# Nanobody variants against a Paracoccus putative pterin-4-alpha-carbinolamine dehydratase

The target is a putative pterin-4-alpha-carbinolamine dehydratase from Paracoccus.

Target sequence: MTLARQPITQGAHRLEPETLAARLAELPGWTLTPDGDAIRRIWRLRDFRQAAALANVVAWQAEAANHHPDIAFGWGHASVAFTTHSAKGVTLNDLIMAARLNLALPD

Starting nanobody, numbered sequentially along the chain: EVQLVESGGGLVQPGGSLTLSCAASGFTVSDYFMAWYRQAPGKKRELVAFIYITGMKIYMDSVKGRFTISRDNAKNSVYLQMNSLRAEDTAVYYCAAIDTTGRVRSWGQGTLVTVSS

All structures and binding effects here are computed rather than measured.

## 1. T54A

The predicted binding of T54A is improved relative to the starting design. In the binder's CDR2, either residue makes a backbone hydrogen bond with target P34 and rests against P34 and D35, so threonine's hydroxyl and extra methyl appear dispensable. Binder L47 also picks up target E18, but the local contacts do not explain the gain. This mutant becomes the parent sequence, the best so far and the basis for further replacements.

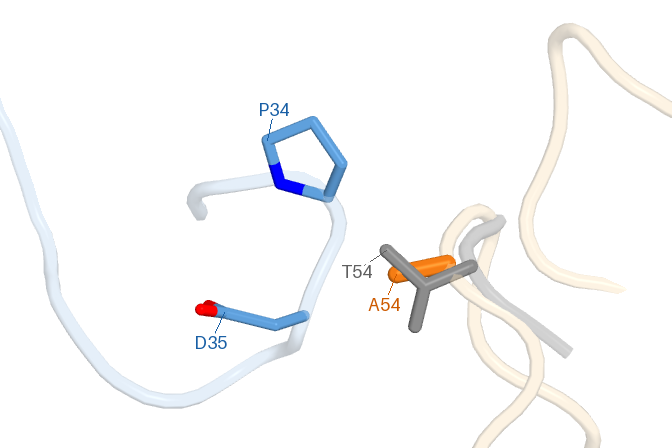
T54A beside target P34 and D35, with the old side chain gray, the new one orange and target residues blue. Dashes in these pictures mark polar contacts in a single prediction; the text follows the consensus of the predictions, so the two can differ.

## 2. I53S, A54S, G102L

Given I53S, A54S and G102L, predicted binding stays about level. In CDR3, leucine reaches target L20, A21, L24 and L32, a hydrophobic patch that glycine hardly uses. Both serines keep their backbone bonds to target P34 but stop packing against it. Binder T100 also loses target T31, and binder T101 its backbone bond to target A25. Gains and losses may cancel, and the parent sequence is kept.

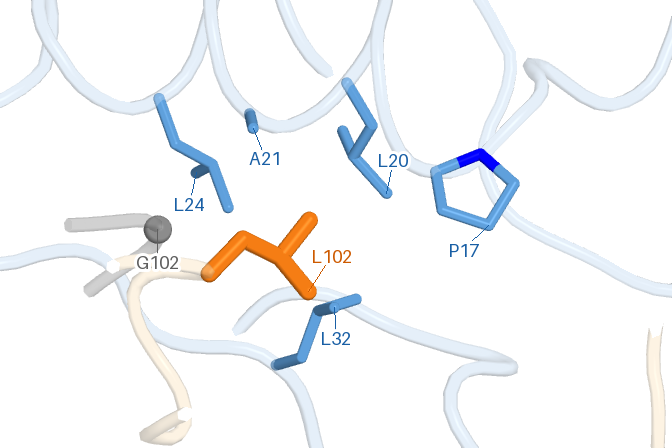
G102L with target L20, A21, L24 and L32.

## 3. A54W, G102N

Computationally, the mutant carrying A54W and G102N binds far less favorably than the parent sequence and is dropped. It has no reliable bound structure to inspect. Tryptophan may be too bulky beside target P34 and D35, and polar asparagine may suit the hydrophobic patch poorly.

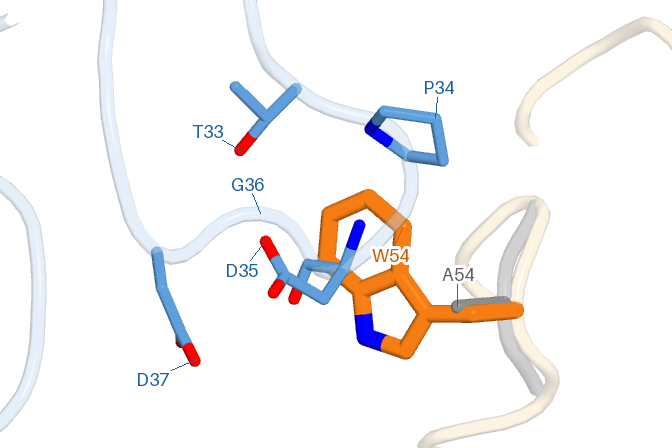
A54W laid onto the parent's pose, with target T33 through D37.

## 4. M56K, K57T, G102I

All told, the M56K, K57T, G102I mutant is predicted to bind more strongly. Where methionine only grazes the target, K56 forms a salt bridge with target D37, though it also lies near the positive charge of target R14. Binder I102 covers target L20, A21, L24 and L32, while binder T101 loses its backbone bond to target A25. Position 57 has no consistent contact either way. Charge pairing and hydrophobic burial could both contribute, and all three replacements carry forward.

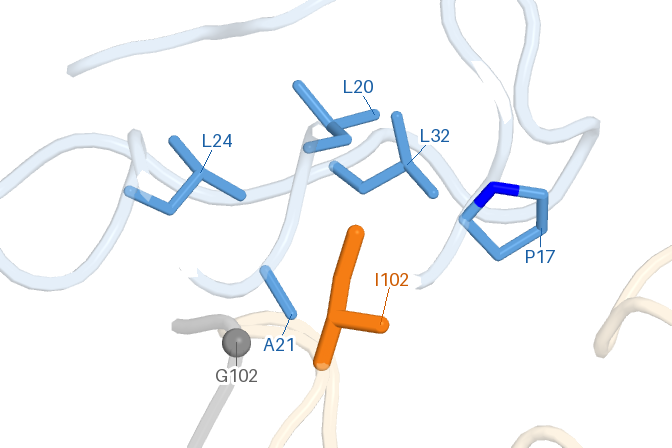
G102I with target L20, A21, L24 and L32.

## 5. F33R, F50I, I58P

With F33R, F50I and I58P, the modelled interaction is greatly weakened, and the binder cannot be placed with confidence. In the parent sequence, which is retained, F33 lies against target L32 and P34, while F50 and I58 meet target P17. Adding a charge, removing aromatic rings and putting proline into a likely strand could each disrupt this nonpolar surface.

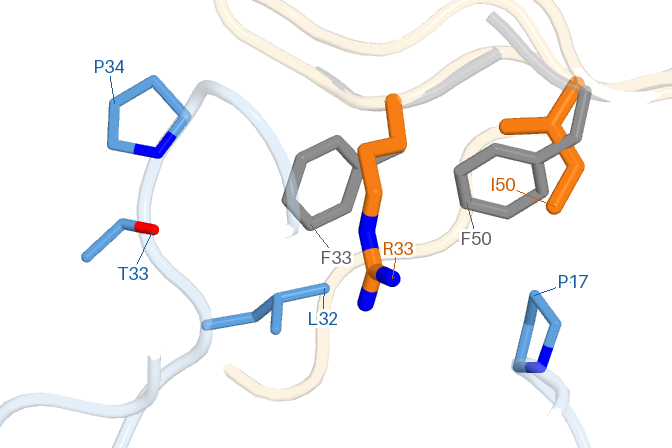
F33R and F50I laid onto the parent's pose, with target P17, L32, T33 and P34.

## 6. A54S, I102L

For A54S with I102L, the computed verdict is an improved binder, and both replacements join the parent sequence. S54 gives up packing on target P34 but adds a side-chain hydrogen bond to its backbone. L102 touches the same target residues as isoleucine, perhaps with a better-fitting shape. Mutant 2 also has S54 and L102, which hints that I53S is a liability there, although positions 56 and 57 differ too.

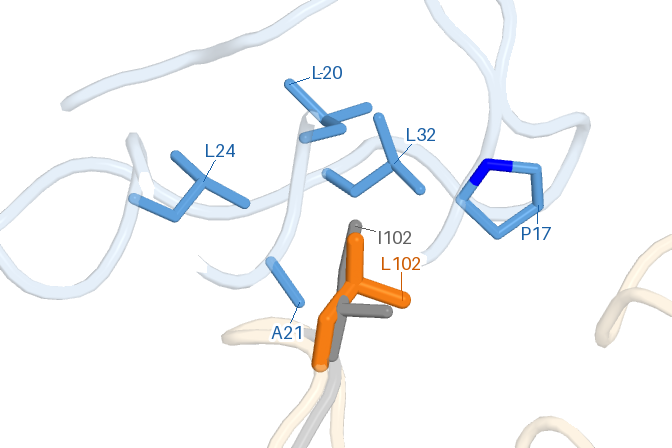
I102L with target L20, A21, L24 and L32.

## 7. S54I, K56Y

The prediction for S54I with K56Y is much weaker binding than the parent sequence, so neither is kept. Y56 leans on target D35 but cannot reproduce the salt bridge to D37. I54 trades serine's side-chain hydrogen bond for packing against target P34. This acidic target loop plausibly prefers a positive partner to extra bulk, though the two effects are not separated.

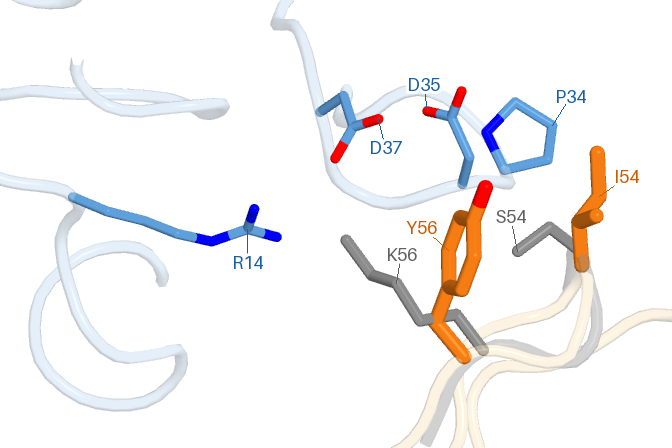
S54I and K56Y with target R14, P34, D35 and D37.

## 8. I58F

With I58F, predicted binding rises. Isoleucine contacts only target P17, whereas phenylalanine spans E16 and P17, and binder framework residue Y37 gains a hydrogen bond to target E18. Aromatic rings often sit well against proline, so the broader, flatter side chain probably fits this surface better. As the only replacement, I58F earns the credit and enters the parent sequence.

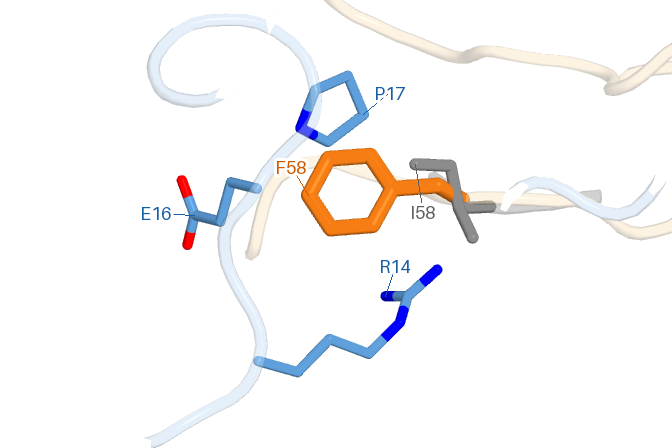
I58F with target R14, E16 and P17.

## 9. I53V, F58I, L102A

Overall, the I53V, F58I, L102A mutant is expected to bind far more weakly and is set aside. A102 reaches only target A21, abandoning the surrounding leucines, and I58 loses target E16. V53 keeps isoleucine's contacts, making it the least likely cause. Elsewhere, binder F33 lets go of target P34, and binder Y37 and L47 of target E18. A new hydrogen bond from binder K56 to the target D35 backbone evidently does not compensate.

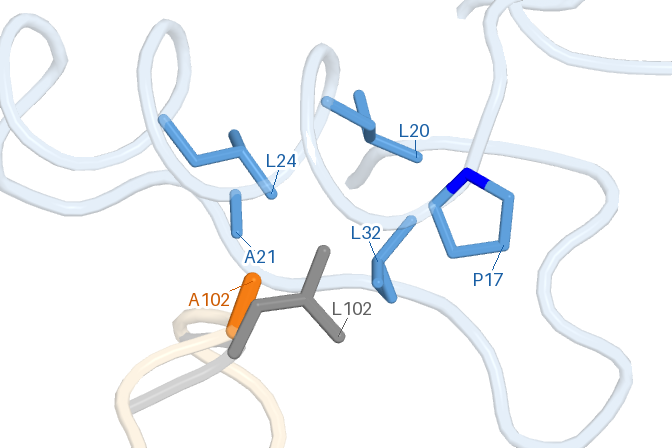
L102A with target L20, A21, L24 and L32.

## 10. Y52M, S54L, T100M

In the Y52M, S54L, T100M mutant, the predicted interaction is weakened, so the parent sequence stands. M52 keeps target D35 and G36 but loses tyrosine's contact with L32, and the bond from binder Y37 to target E18 disappears. L54 adds packing on target P34, and M100 on target T33 and P34. Extra contact along this loop may be worth less than the tyrosine ring.

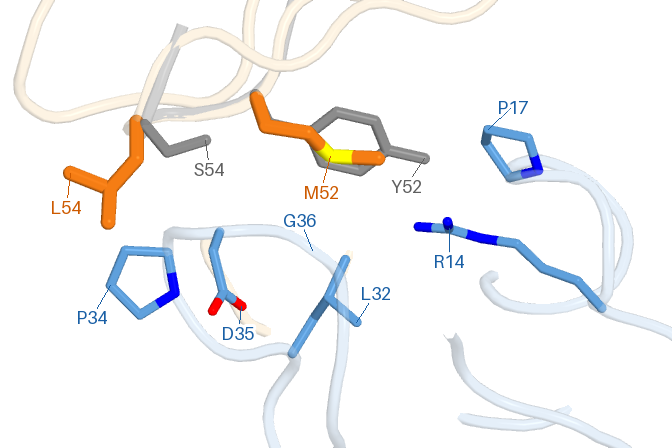
Y52M and S54L with target L32, P34, D35 and G36.

## 11. Y52N, T101E

The computed verdict on Y52N with T101E is a severely impaired binder, which is not carried forward. No trustworthy complex emerges. Asparagine is probably too small to cover target L32, D35 and G36 as tyrosine does. T101 only skims target L24, W30 and T31, but a charge near that partly nonpolar surface could also cost something.

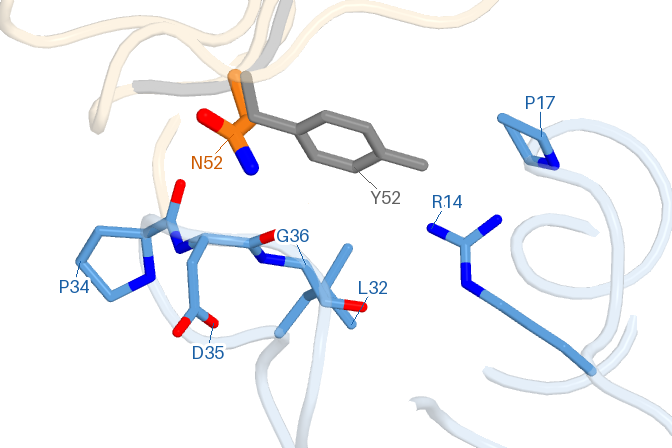
Y52N laid onto the parent's pose, with target L32, P34, D35 and G36.

## 12. F33Q, F50W, T101Y

For F33Q, F50W and T101Y, predicted binding is weakened relative to the parent sequence, and none is adopted. Q33 loses target P34 and scarcely reaches L32. W50 still meets target P17, Y101 settles against target T31, and binder S54 gains a hydrogen bond to the target P34 backbone. Losing the F33 ring is the likeliest cause, though the larger aromatics may contribute.

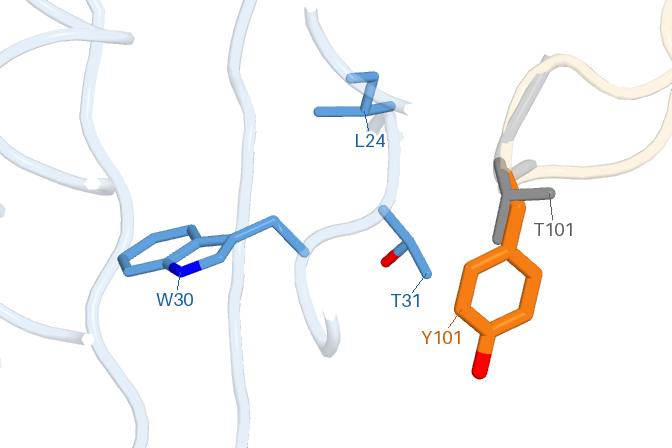
T101Y with target L24, W30 and T31.

## 13. F33E

Given F33E alone, predicted binding drops sharply, and no dependable binding mode remains. The replacement removes the CDR1 ring that covers target L32 and P34 and offers those nonpolar residues a carboxylate, which is costly to bury. A need for hydrophobic contact here would also fit the arginine and glutamine mutants. F33 stays.

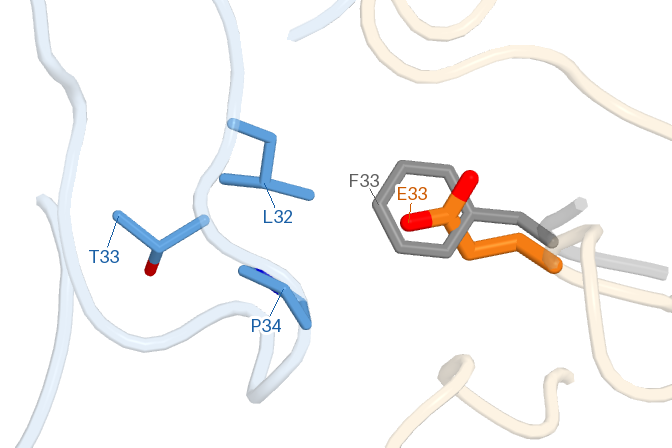
F33E with target L32, T33 and P34.

## 14. Y52K, T100I

Computationally, the mutant with Y52K and T100I compares very unfavorably with the parent sequence and is discarded. Its placement on the target is uncertain. Although target D35 is nearby, a flexible lysine probably cannot replace tyrosine's flat contact with target L32, D35 and G36. An effect of I100, at the position beside target T31, cannot be excluded.

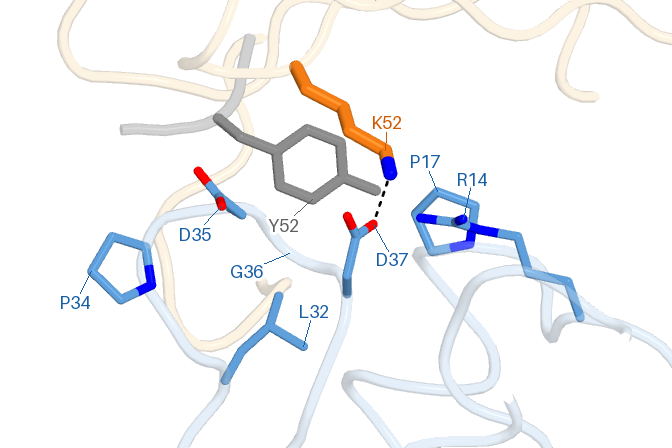
Y52K with target R14, L32, D35, G36 and D37.

## 15. Y52H

The Y52H mutant is predicted to bind far more weakly, with no well-defined complex, so Y52 is retained. This isolates position 52. Histidine is aromatic but smaller and more polar, and may fail to bridge target L32, D35 and G36. That reading agrees with the losses in mutants carrying methionine, asparagine or lysine here.

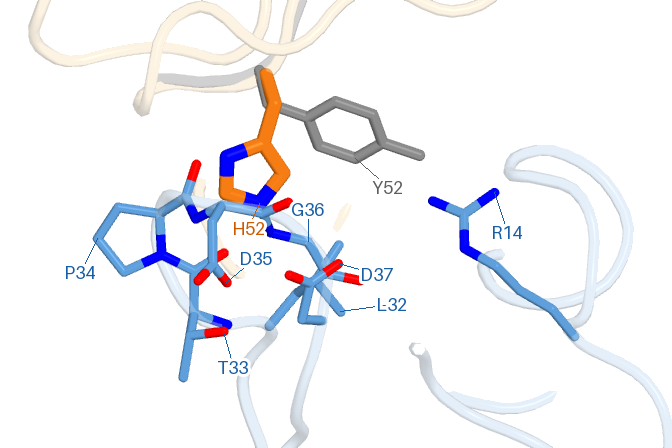
Y52H laid onto the parent's pose, with target R14 and L32 through D37.

## 16. S54T

With S54T, the modelled interaction is essentially preserved, and the parent sequence keeps serine. Threonine retains the backbone bond to target P34 and the contact with D35, and adds packing on P34. Since this restores the starting residue, the benefit of replacing it in mutant 1 may depend on the surrounding sequence or be particular to alanine.

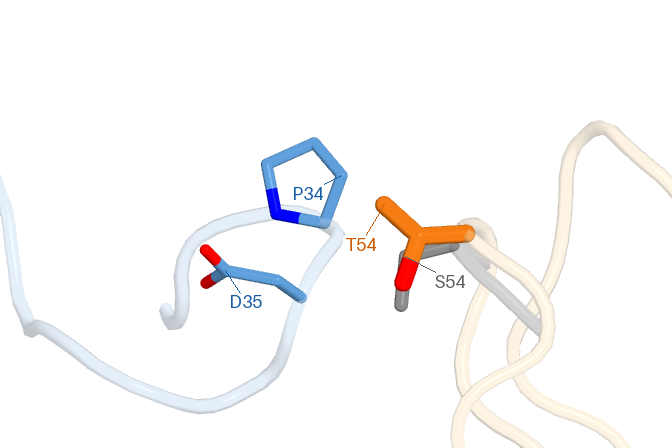
S54T with target P34 and D35.

## 17. T100V

For T100V, the predicted verdict is a roughly equivalent binder, leaving the parent sequence unchanged. Valine has nearly threonine's shape and keeps both the contact with target T31 and the backbone hydrogen bond with target L32. The hydroxyl therefore seems to contribute little.

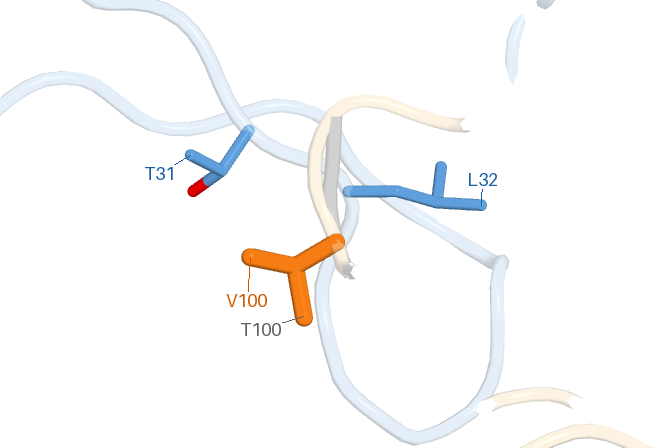
T100V with target T31 and L32.

## 18. I53T, S54F, L102Q

The prediction for I53T, S54F and L102Q is greatly weakened binding relative to the parent sequence, and the mutant is rejected. Without a credible bound structure, the cause is open. Glutamine would bring an amide to the target's leucine-rich patch, threonine would offer target P34 less nonpolar surface, and phenylalanine may crowd that loop.

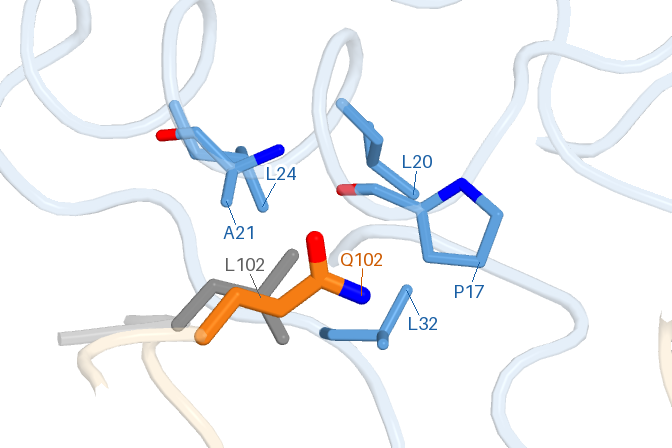
L102Q with target L20, A21, L24 and L32.

## The best design and what the predictions favor

Mutant 8 is the best of the series and is predicted to bind far better than the start, with a confidently modelled interface. Its net replacements are T54S, M56K, K57T, I58F and G102L.

Final sequence: EVQLVESGGGLVQPGGSLTLSCAASGFTVSDYFMAWYRQAPGKKRELVAFIYISGKTFYMDSVKGRFTISRDNAKNSVYLQMNSLRAEDTAVYYCAAIDTTLRVRSWGQGTLVTVSS

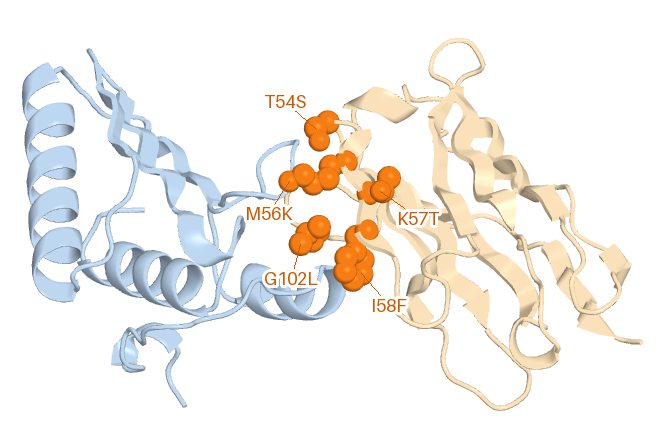
The whole final complex, with the target pale blue, the binder pale orange and side chains that differ from the start as orange spheres.

The predictions favor aromatic side chains at three binder positions, each supported by a single replacement: F33 against target L32 and P34, Y52 across target L32, D35 and G36, and F58 over target E16 and P17. Binder Y37, L47 and F50 complete the surface around target P17 and E18.

Combined replacements point to a large aliphatic residue such as leucine at binder position 102, covering target L20, A21, L24 and L32, and to lysine at 56, paired with target D37.

Binder positions 53 and 54 hold target P34 through backbone hydrogen bonds, as position 100 does target L32. The predictions support keeping isoleucine at 53, a small residue at 54, and threonine or valine at 100.

They disfavor charged or polar residues at binder position 33 and every tested substitute for Y52. Bulky residues at 54, and alanine or polar residues at 102, also look best avoided, although these appear only alongside other replacements.